# Nanobody mutations at the N-terminal end of a bacterial Ig-like domain

A methionine begins the chain of the target, a bacterial Ig-like domain-containing protein from Rhodobacterales, and lies beside an exposed strand that ends in acidic residues. The binder is a 112-residue nanobody. All structures and outcomes described here come from computation, and none has been measured.

Target sequence: MTLKIKQGETLSWSVEDDSGDISGTVIEAALLGNGFYQTLVITPIDLTVGTYEISATDTSGFPTGSLSCDIRYTAGGIVVATDTFYVEVLKGVTRT

Starting nanobody: EVQLVESGGGLVQAGGSLRLSCVASGITVSGREMAWYRQPPGNERDWVATITPRRTLYADSVKGRFTVSRDNAKNTLYLQMNSLEPEDTATYYCWDEEYDIWGQGTLVTVSS

Here is the predicted structure of the unmutated complex.
């Protein structure tokens, strides 16, 4: 899958994990590509049913093009990651 | 041959609900990465939601209102759309990651 944003737009999406209660899990996500690395903010919605939000509020400095993303989970010293997906950053245009 | 066929689109009032179906043939929907996209009139195709083996991901614009699910017995992917807004007006497409194939789309029109 590929999410699209223009530079400066808020990047945000929600996730439902089907394993149910993930309250004991450390959740991390990041963007990588085009000489750029940025960690994303994880905001719990209800970890007891596996829901949370992933976001970046300031994308004005993101390079244009495709950035790779995954989500990493750590529980009990075991680390697992999702398959890679993509965020496409489009050039912002002047207001007119 | 692998095909995806969307259905369930139509005219609905704001605040209403609609369920879209994506019937697959030539593949089994179980355990696959599949997604819903939408194309508003005169605009680019936007990501709506993705279902993977273990997770479902939602665009911020639809979170809490839309739910993706699958029925393996019917080989069908669903998009349940609640609290519909005029901004949800679009042609909705089902997509399969592995084969990079799209259905023909189903039109949803939300009136104010």
């Amino acid at each position: 899958m590929t999410l699209k944003i223009k530079q400066g737009e808020t990047l945000s999406w929600s996730v439902e994990d089907d394993s149910g209660d993930i309250s004991g899990t450390v959740i991390e996500a990041a963007l990588l590509g085009n000489g750029f690395y940025q960690t994303l903010v994880i905001t719990p919605i209800d970890l007891t049913v596996g829901t949370y939000e992933i976001s970046a509020t300031d994308t004005s400095g993101f390079p244009t093009g495709s950035l790779s993303c995954d989500i990493r989970y750590t529980a009990g010293g075991i680390v697992v990651a999702t398959d890679t997906f993509y965020v496409e950053v489009l050039k912002g245009v002047t207001r007119t | 041959e692998v095909q995806l066929v969307e259905s369930g689109g139509g005219l609905v009032q704001a605040g209403g609900s609609l369920r879209l179906s994506c019937v697959a043939s030539g593949i089994t929907v179980s355990g696959r990465e599949m997604a819903w996209y939408r194309q508003p009139p005169g605009n680019e195709r936007d990501w709506v939601a993705t279902i993977t083996p273990r997770r479902t991901l939602y665009a911020d614009s639809v979170k809490g209102r839309f739910t993706v699910s699958r029925d393996n017995a019917k080989n069908t992917l669903y998009l349940q759309m609640n609290s519909l807004e005029p901004e949800d007006t679009a042609t909705y497409y089902c997509w399969d990651e592995e084969y990079d194939i799209w259905g023909q789309g189903t039109l949803v029109t939300v009136s104010s």

Numbering is sequential along each chain. Initially, binder residues W47, T50, L57 and W95 surround target M1. The nanobody's CDR2 runs alongside the target strand, with binder R54, T56 and Y58 making backbone hydrogen bonds to target D18, E16 and S14, respectively. Mutations always refer to the binder, and each variant is built on and compared with the running best, at first the starting design.

## T50E/L57G

T50E/L57G is predicted to destabilize the complex greatly. Both original CDR2 residues touch target M1, and L57 also reaches target W13 and V15. The variant has no reliable pose, plausibly because it removes a hydrophobic side chain and puts a charge beside the methionine.

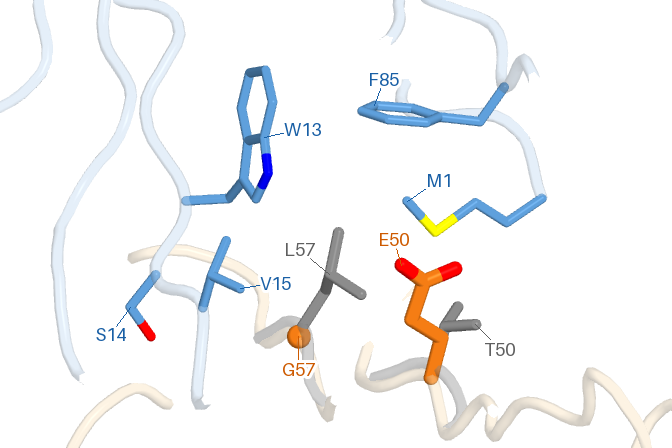
T50E/L57G laid onto the earlier pose near target M1, W13 and V15, with old side chains gray, new ones orange and target residues blue. The close-ups each come from a single predicted structure, whose polar contacts are dashed; the text counts only contacts that most of the models share.

## E33L/T50Q

A large destabilization is predicted for E33L/T50Q, with no dependable placement on the target. Leucine cannot reproduce the hydrogen bond from E33, in CDR1, to the target M1 backbone, and glutamine may fit poorly where T50 meets that residue. Their effects cannot be separated.

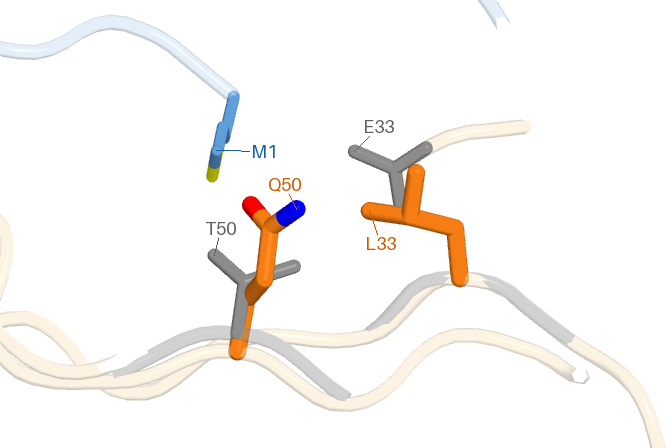
E33L/T50Q overlaid on the earlier pose beside target M1.

## T50W/Y58T

T50W/Y58T is also predicted to destabilize the complex severely, leaving its geometry uncertain. Tryptophan may crowd target M1, while threonine lacks the ring that Y58 rests on target E16.

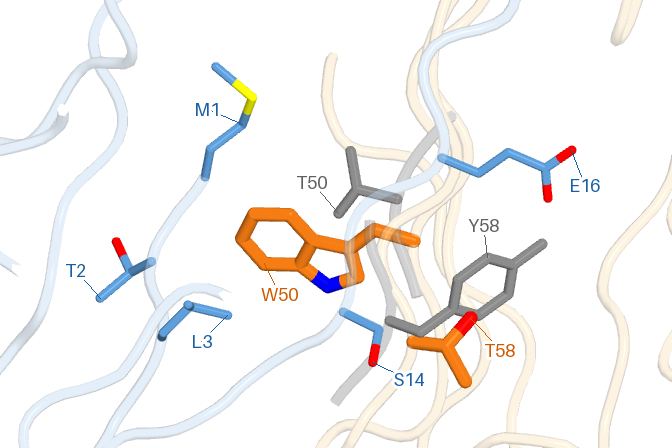
T50W/Y58T with target M1, L3, S14 and E16.

## R55D/L57I

With R55D/L57I, predicted stability falls sharply and no convincing pose emerges. R55, in CDR2, forms a salt bridge with target D17, which aspartate would probably repel. Isoleucine's different branching may also disturb packing on target M1, W13 and V15.

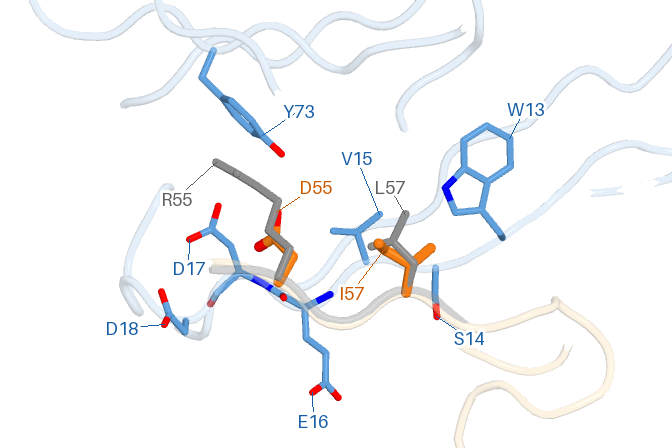
R55D/L57I overlaid on the earlier pose near target W13, V15, D17 and Y73.

## Y58N

Y58N leaves predicted stability essentially unchanged, and the starting design remains the running best. Asparagine keeps the backbone bond to target S14 and trades packing on target E16 for another hydrogen bond to S14. The aromatic ring thus appears dispensable in this setting.

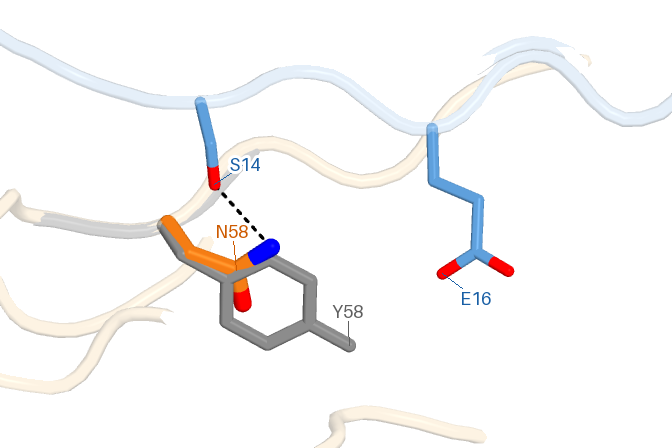
Y58N beside target S14 and E16.

## R55I

R55I is predicted to stabilize the complex greatly and becomes the running best. Isoleucine gives up the salt bridge to target D17 and the hydrogen bond to target Y73, but still packs on target V15, D17 and T82. Binder R54 takes over the bridge to D17, and binder E33 now packs on target M1. Meanwhile, framework residues Y37, E44 and W47 lose their respective contacts with target T2, K4 and M1. A compact hydrophobic side chain probably suits the surface around V15, while its neighbor supplies the charge.

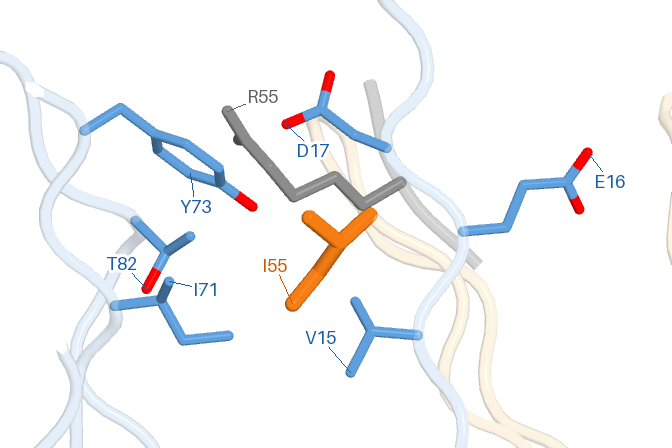
R55I among target V15, D17, Y73 and T82.

## T56D/Y58R

The prediction for T56D/Y58R is a large destabilization. Both backbone bonds survive, and R58 forms a salt bridge with target E16, but D56 places a negative charge near that same glutamate. This repulsion, or the loss of tyrosine's packing on target S14, may outweigh the new bridge.

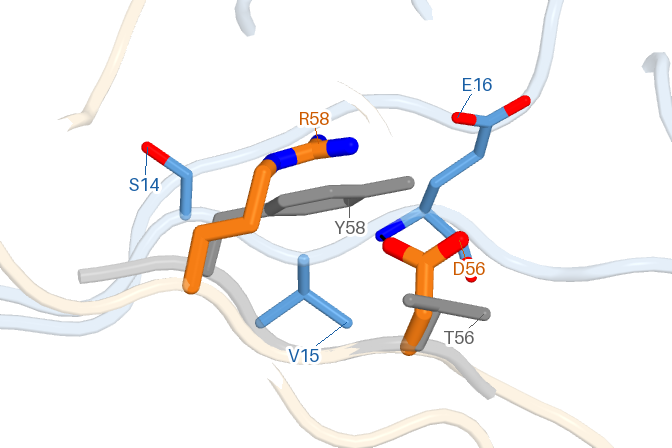
T56D/Y58R along target S14, V15 and E16.

## T50S/R54G

T50S/R54G is predicted to destabilize the complex substantially. Serine only grazes target M1, although binder T52 gains contact there. Glycine retains the backbone bond to target D18 but loses arginine's salt bridge to target D17 and its packing on target Y73. Either truncation could contribute.

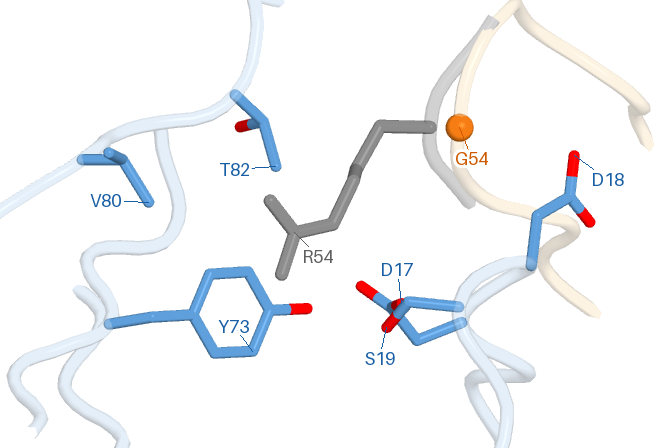
R54G near target D17, D18 and Y73.

## E33M/L57M

E33M/L57M is predicted to stabilize the complex and is carried forward. In the running best, L57 touches target M1, V15 and F85; methionine keeps these and adds target W13, perhaps because its flexible chain follows the hydrophobic surface better. M33 abandons glutamate's contacts with target M1 and merely brushes target D83. The three framework contacts lost with R55I return, while binder Y58 loses its packing on target S14 and hydrogen bond to target E16. Neither mutation can be credited alone.

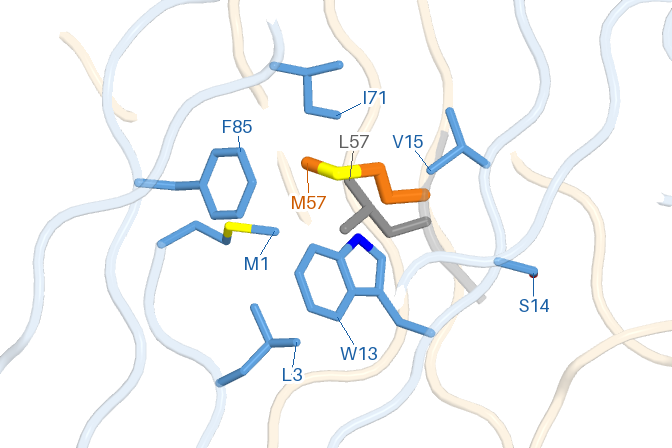
L57M among target M1, W13, V15 and F85.

## M57W

On its own, M57W is predicted to destabilize the complex drastically, and no credible pose remains. The rigid indole is probably too bulky for the space methionine fills between target M1, W13, V15 and F85.

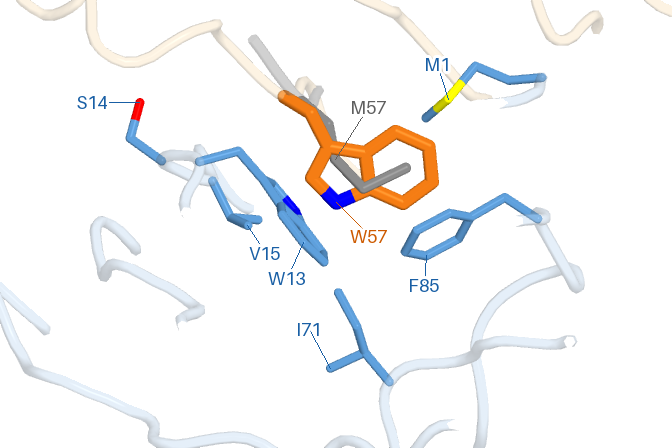
M57W with target M1, W13, V15 and F85.

## R54T/Y58W

R54T/Y58W is predicted to destabilize the complex. W58 spreads across target S14, V15 and E16, while framework K63 loses contact with S14. T54 keeps only the backbone bond to target D18, so the broader aromatic contact apparently fails to repay the loss of arginine's hold on target D17 and Y73.

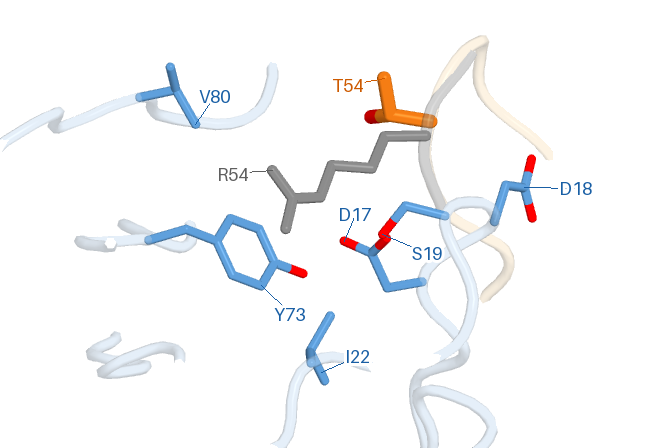
R54T near target D17, D18 and Y73.

## R54K/I55R

A steep loss of stability is predicted for R54K/I55R, which yields no trustworthy pose. Lysine preserves the charge facing target D17, but not arginine's shape. Restoring R55 reverses an earlier gain beside target V15 and T82, and probably contributes to the loss.

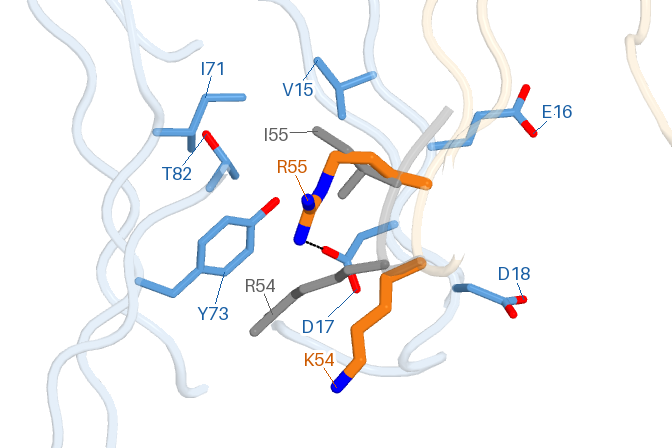
R54K/I55R with target V15, D17, Y73 and T82.

## T56N/Y58D

T56N/Y58D is predicted to destabilize the complex strongly, although the backbone bonds to target E16 and S14 persist. Packing from position 58 onto E16 disappears. Since Y58N was tolerated in the starting design, aspartate's charge near the glutamate is a plausible cause, though T56N may share responsibility.

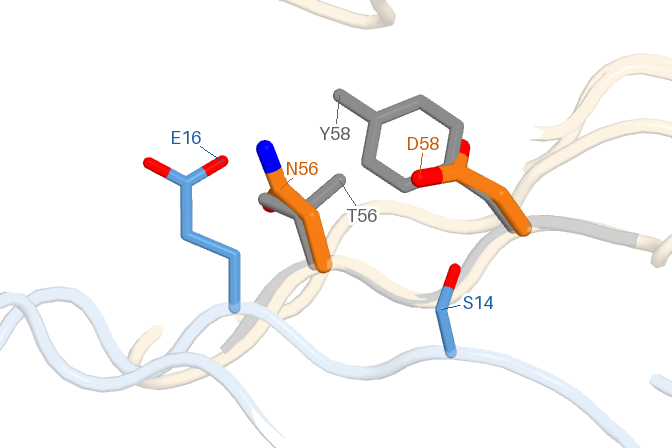
T56N/Y58D beside target S14 and E16.

## R54E/Y58H

For R54E/Y58H, the predicted destabilization is again large. Both residues retain only their backbone bonds, and framework D60 loses a hydrogen bond to target S12. Histidine no longer packs on target E16, and glutamate replaces the partner of target D17 with a charge likely unsuited to this acidic patch.

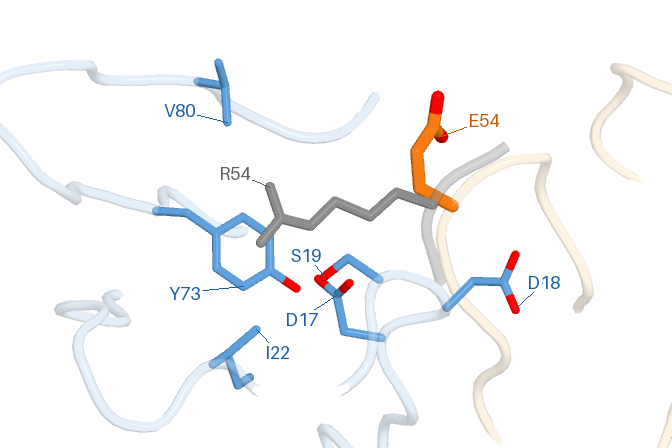
R54E near target D17, D18 and Y73.

## R54K/M57W

R54K/M57W is predicted to destabilize the complex heavily, without a dependable pose. M57W alone has the same effect, so the variant says little about whether lysine can replace arginine against target D17 and Y73.

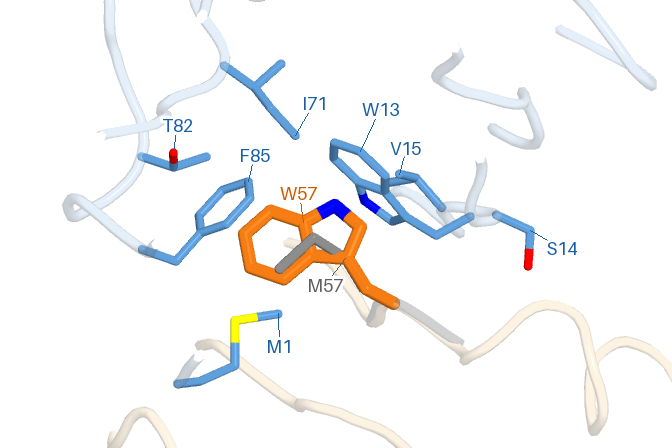
M57W overlaid on the earlier pose among target M1, W13, V15 and F85.

## R54Q/Y58T

Predicted stability drops far with R54Q/Y58T. The backbone bonds to target D18 and S14 remain, but side-chain contacts with target D17, Y73 and E16 vanish. Backbone pairing alone appears insufficient at this pair of positions.

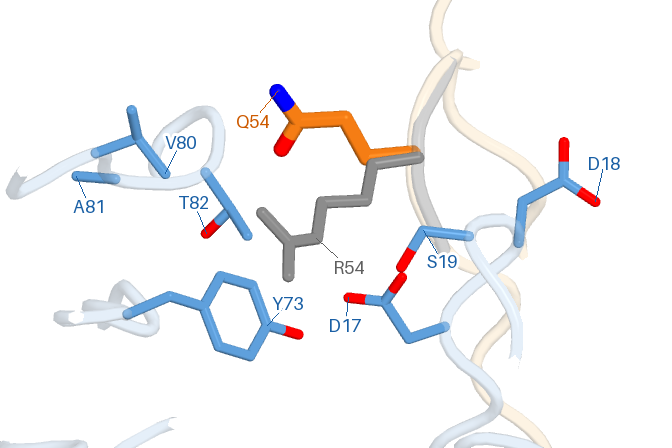
R54Q near target D17, D18 and Y73.

## T56K/E97D

T56K/E97D is predicted to stabilize the complex and becomes the running best. K56 keeps the backbone bond to target E16 and adds a salt bridge to target D18. In CDR3, E97 has no persistent target contact, and D97 only skims target M1. The new bridge is the likelier explanation, though it is not tested separately.

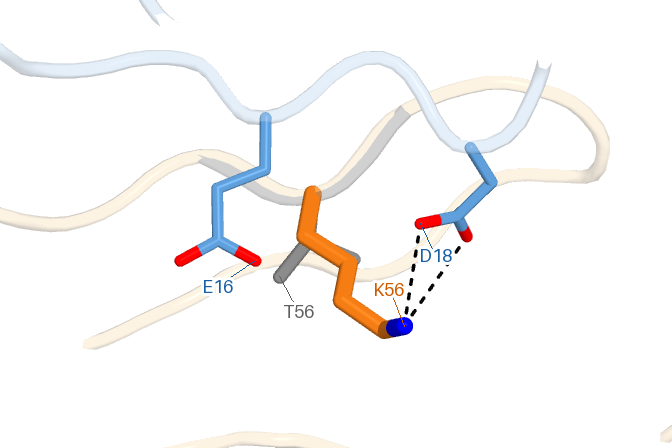
T56K with target E16 and D18.

## M33L/Y58D

M33L/Y58D is predicted to destabilize the complex considerably. In the running best, M33 packs on target D83, whereas leucine makes only faint contact with target M1. D58 loses the packing on target E16, and contacts from binder I55, K56 and D60 to target T82, D18 and S12, respectively, are lost as well. An acid beside E16 may again be unsettling the strand pairing.

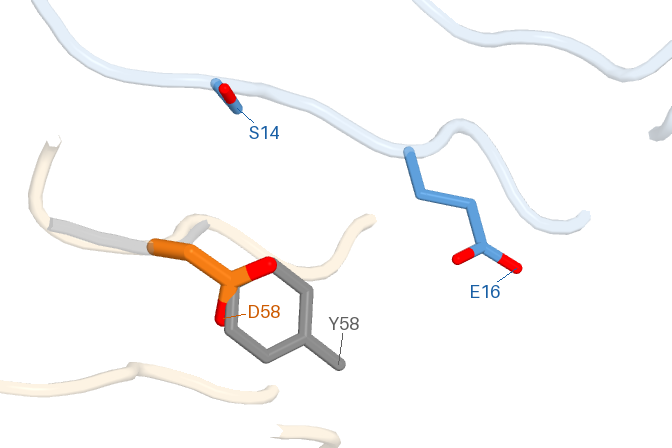
Y58D beside target S14 and E16.

## The final design

The best design overall carries E33M/R55I/T56K/L57M/E97D. It has a confidently modelled interface and is predicted to form a much more stable complex than the starting nanobody.

Final sequence: EVQLVESGGGLVQAGGSLRLSCVASGITVSGRMMAWYRQPPGNERDWVATITPRIKMYADSVKGRFTVSRDNAKNTLYLQMNSLEPEDTATYYCWDDEYDIWGQGTLVTVSS

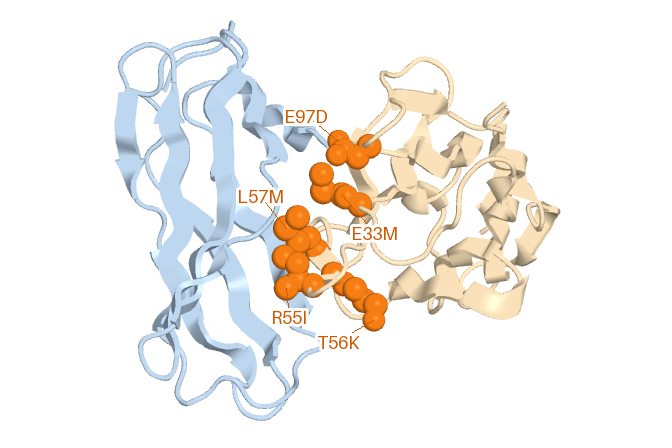
The final complex, with the target pale blue, the binder pale orange and the side chains that differ from the start as orange spheres.

## What the target asks of a binder

The predictions favor a CDR2 that pairs with the target strand through the backbones of binder positions 54, 56 and 58. Its side chains should match the surface they face: arginine at 54 and lysine at 56 for target D17 and D18, compact isoleucine at 55 against target V15 and T82, and flexible methionine at 57 among target M1, W13, V15 and F85. Position 58 accepts tyrosine or, in the starting design, asparagine.

Binder T50, W47 and W95 enclose target M1, while framework Y37 and E44 hold target T2 and K4. M33 and D97 accompany predicted gains, but their own contributions are unresolved.

The predictions argue against tryptophan at 57, acidic residues at positions 54, 55, 56 and 58, and replacing T50 or R54. Only the first is shown by a single mutation; the others are inferred from paired changes.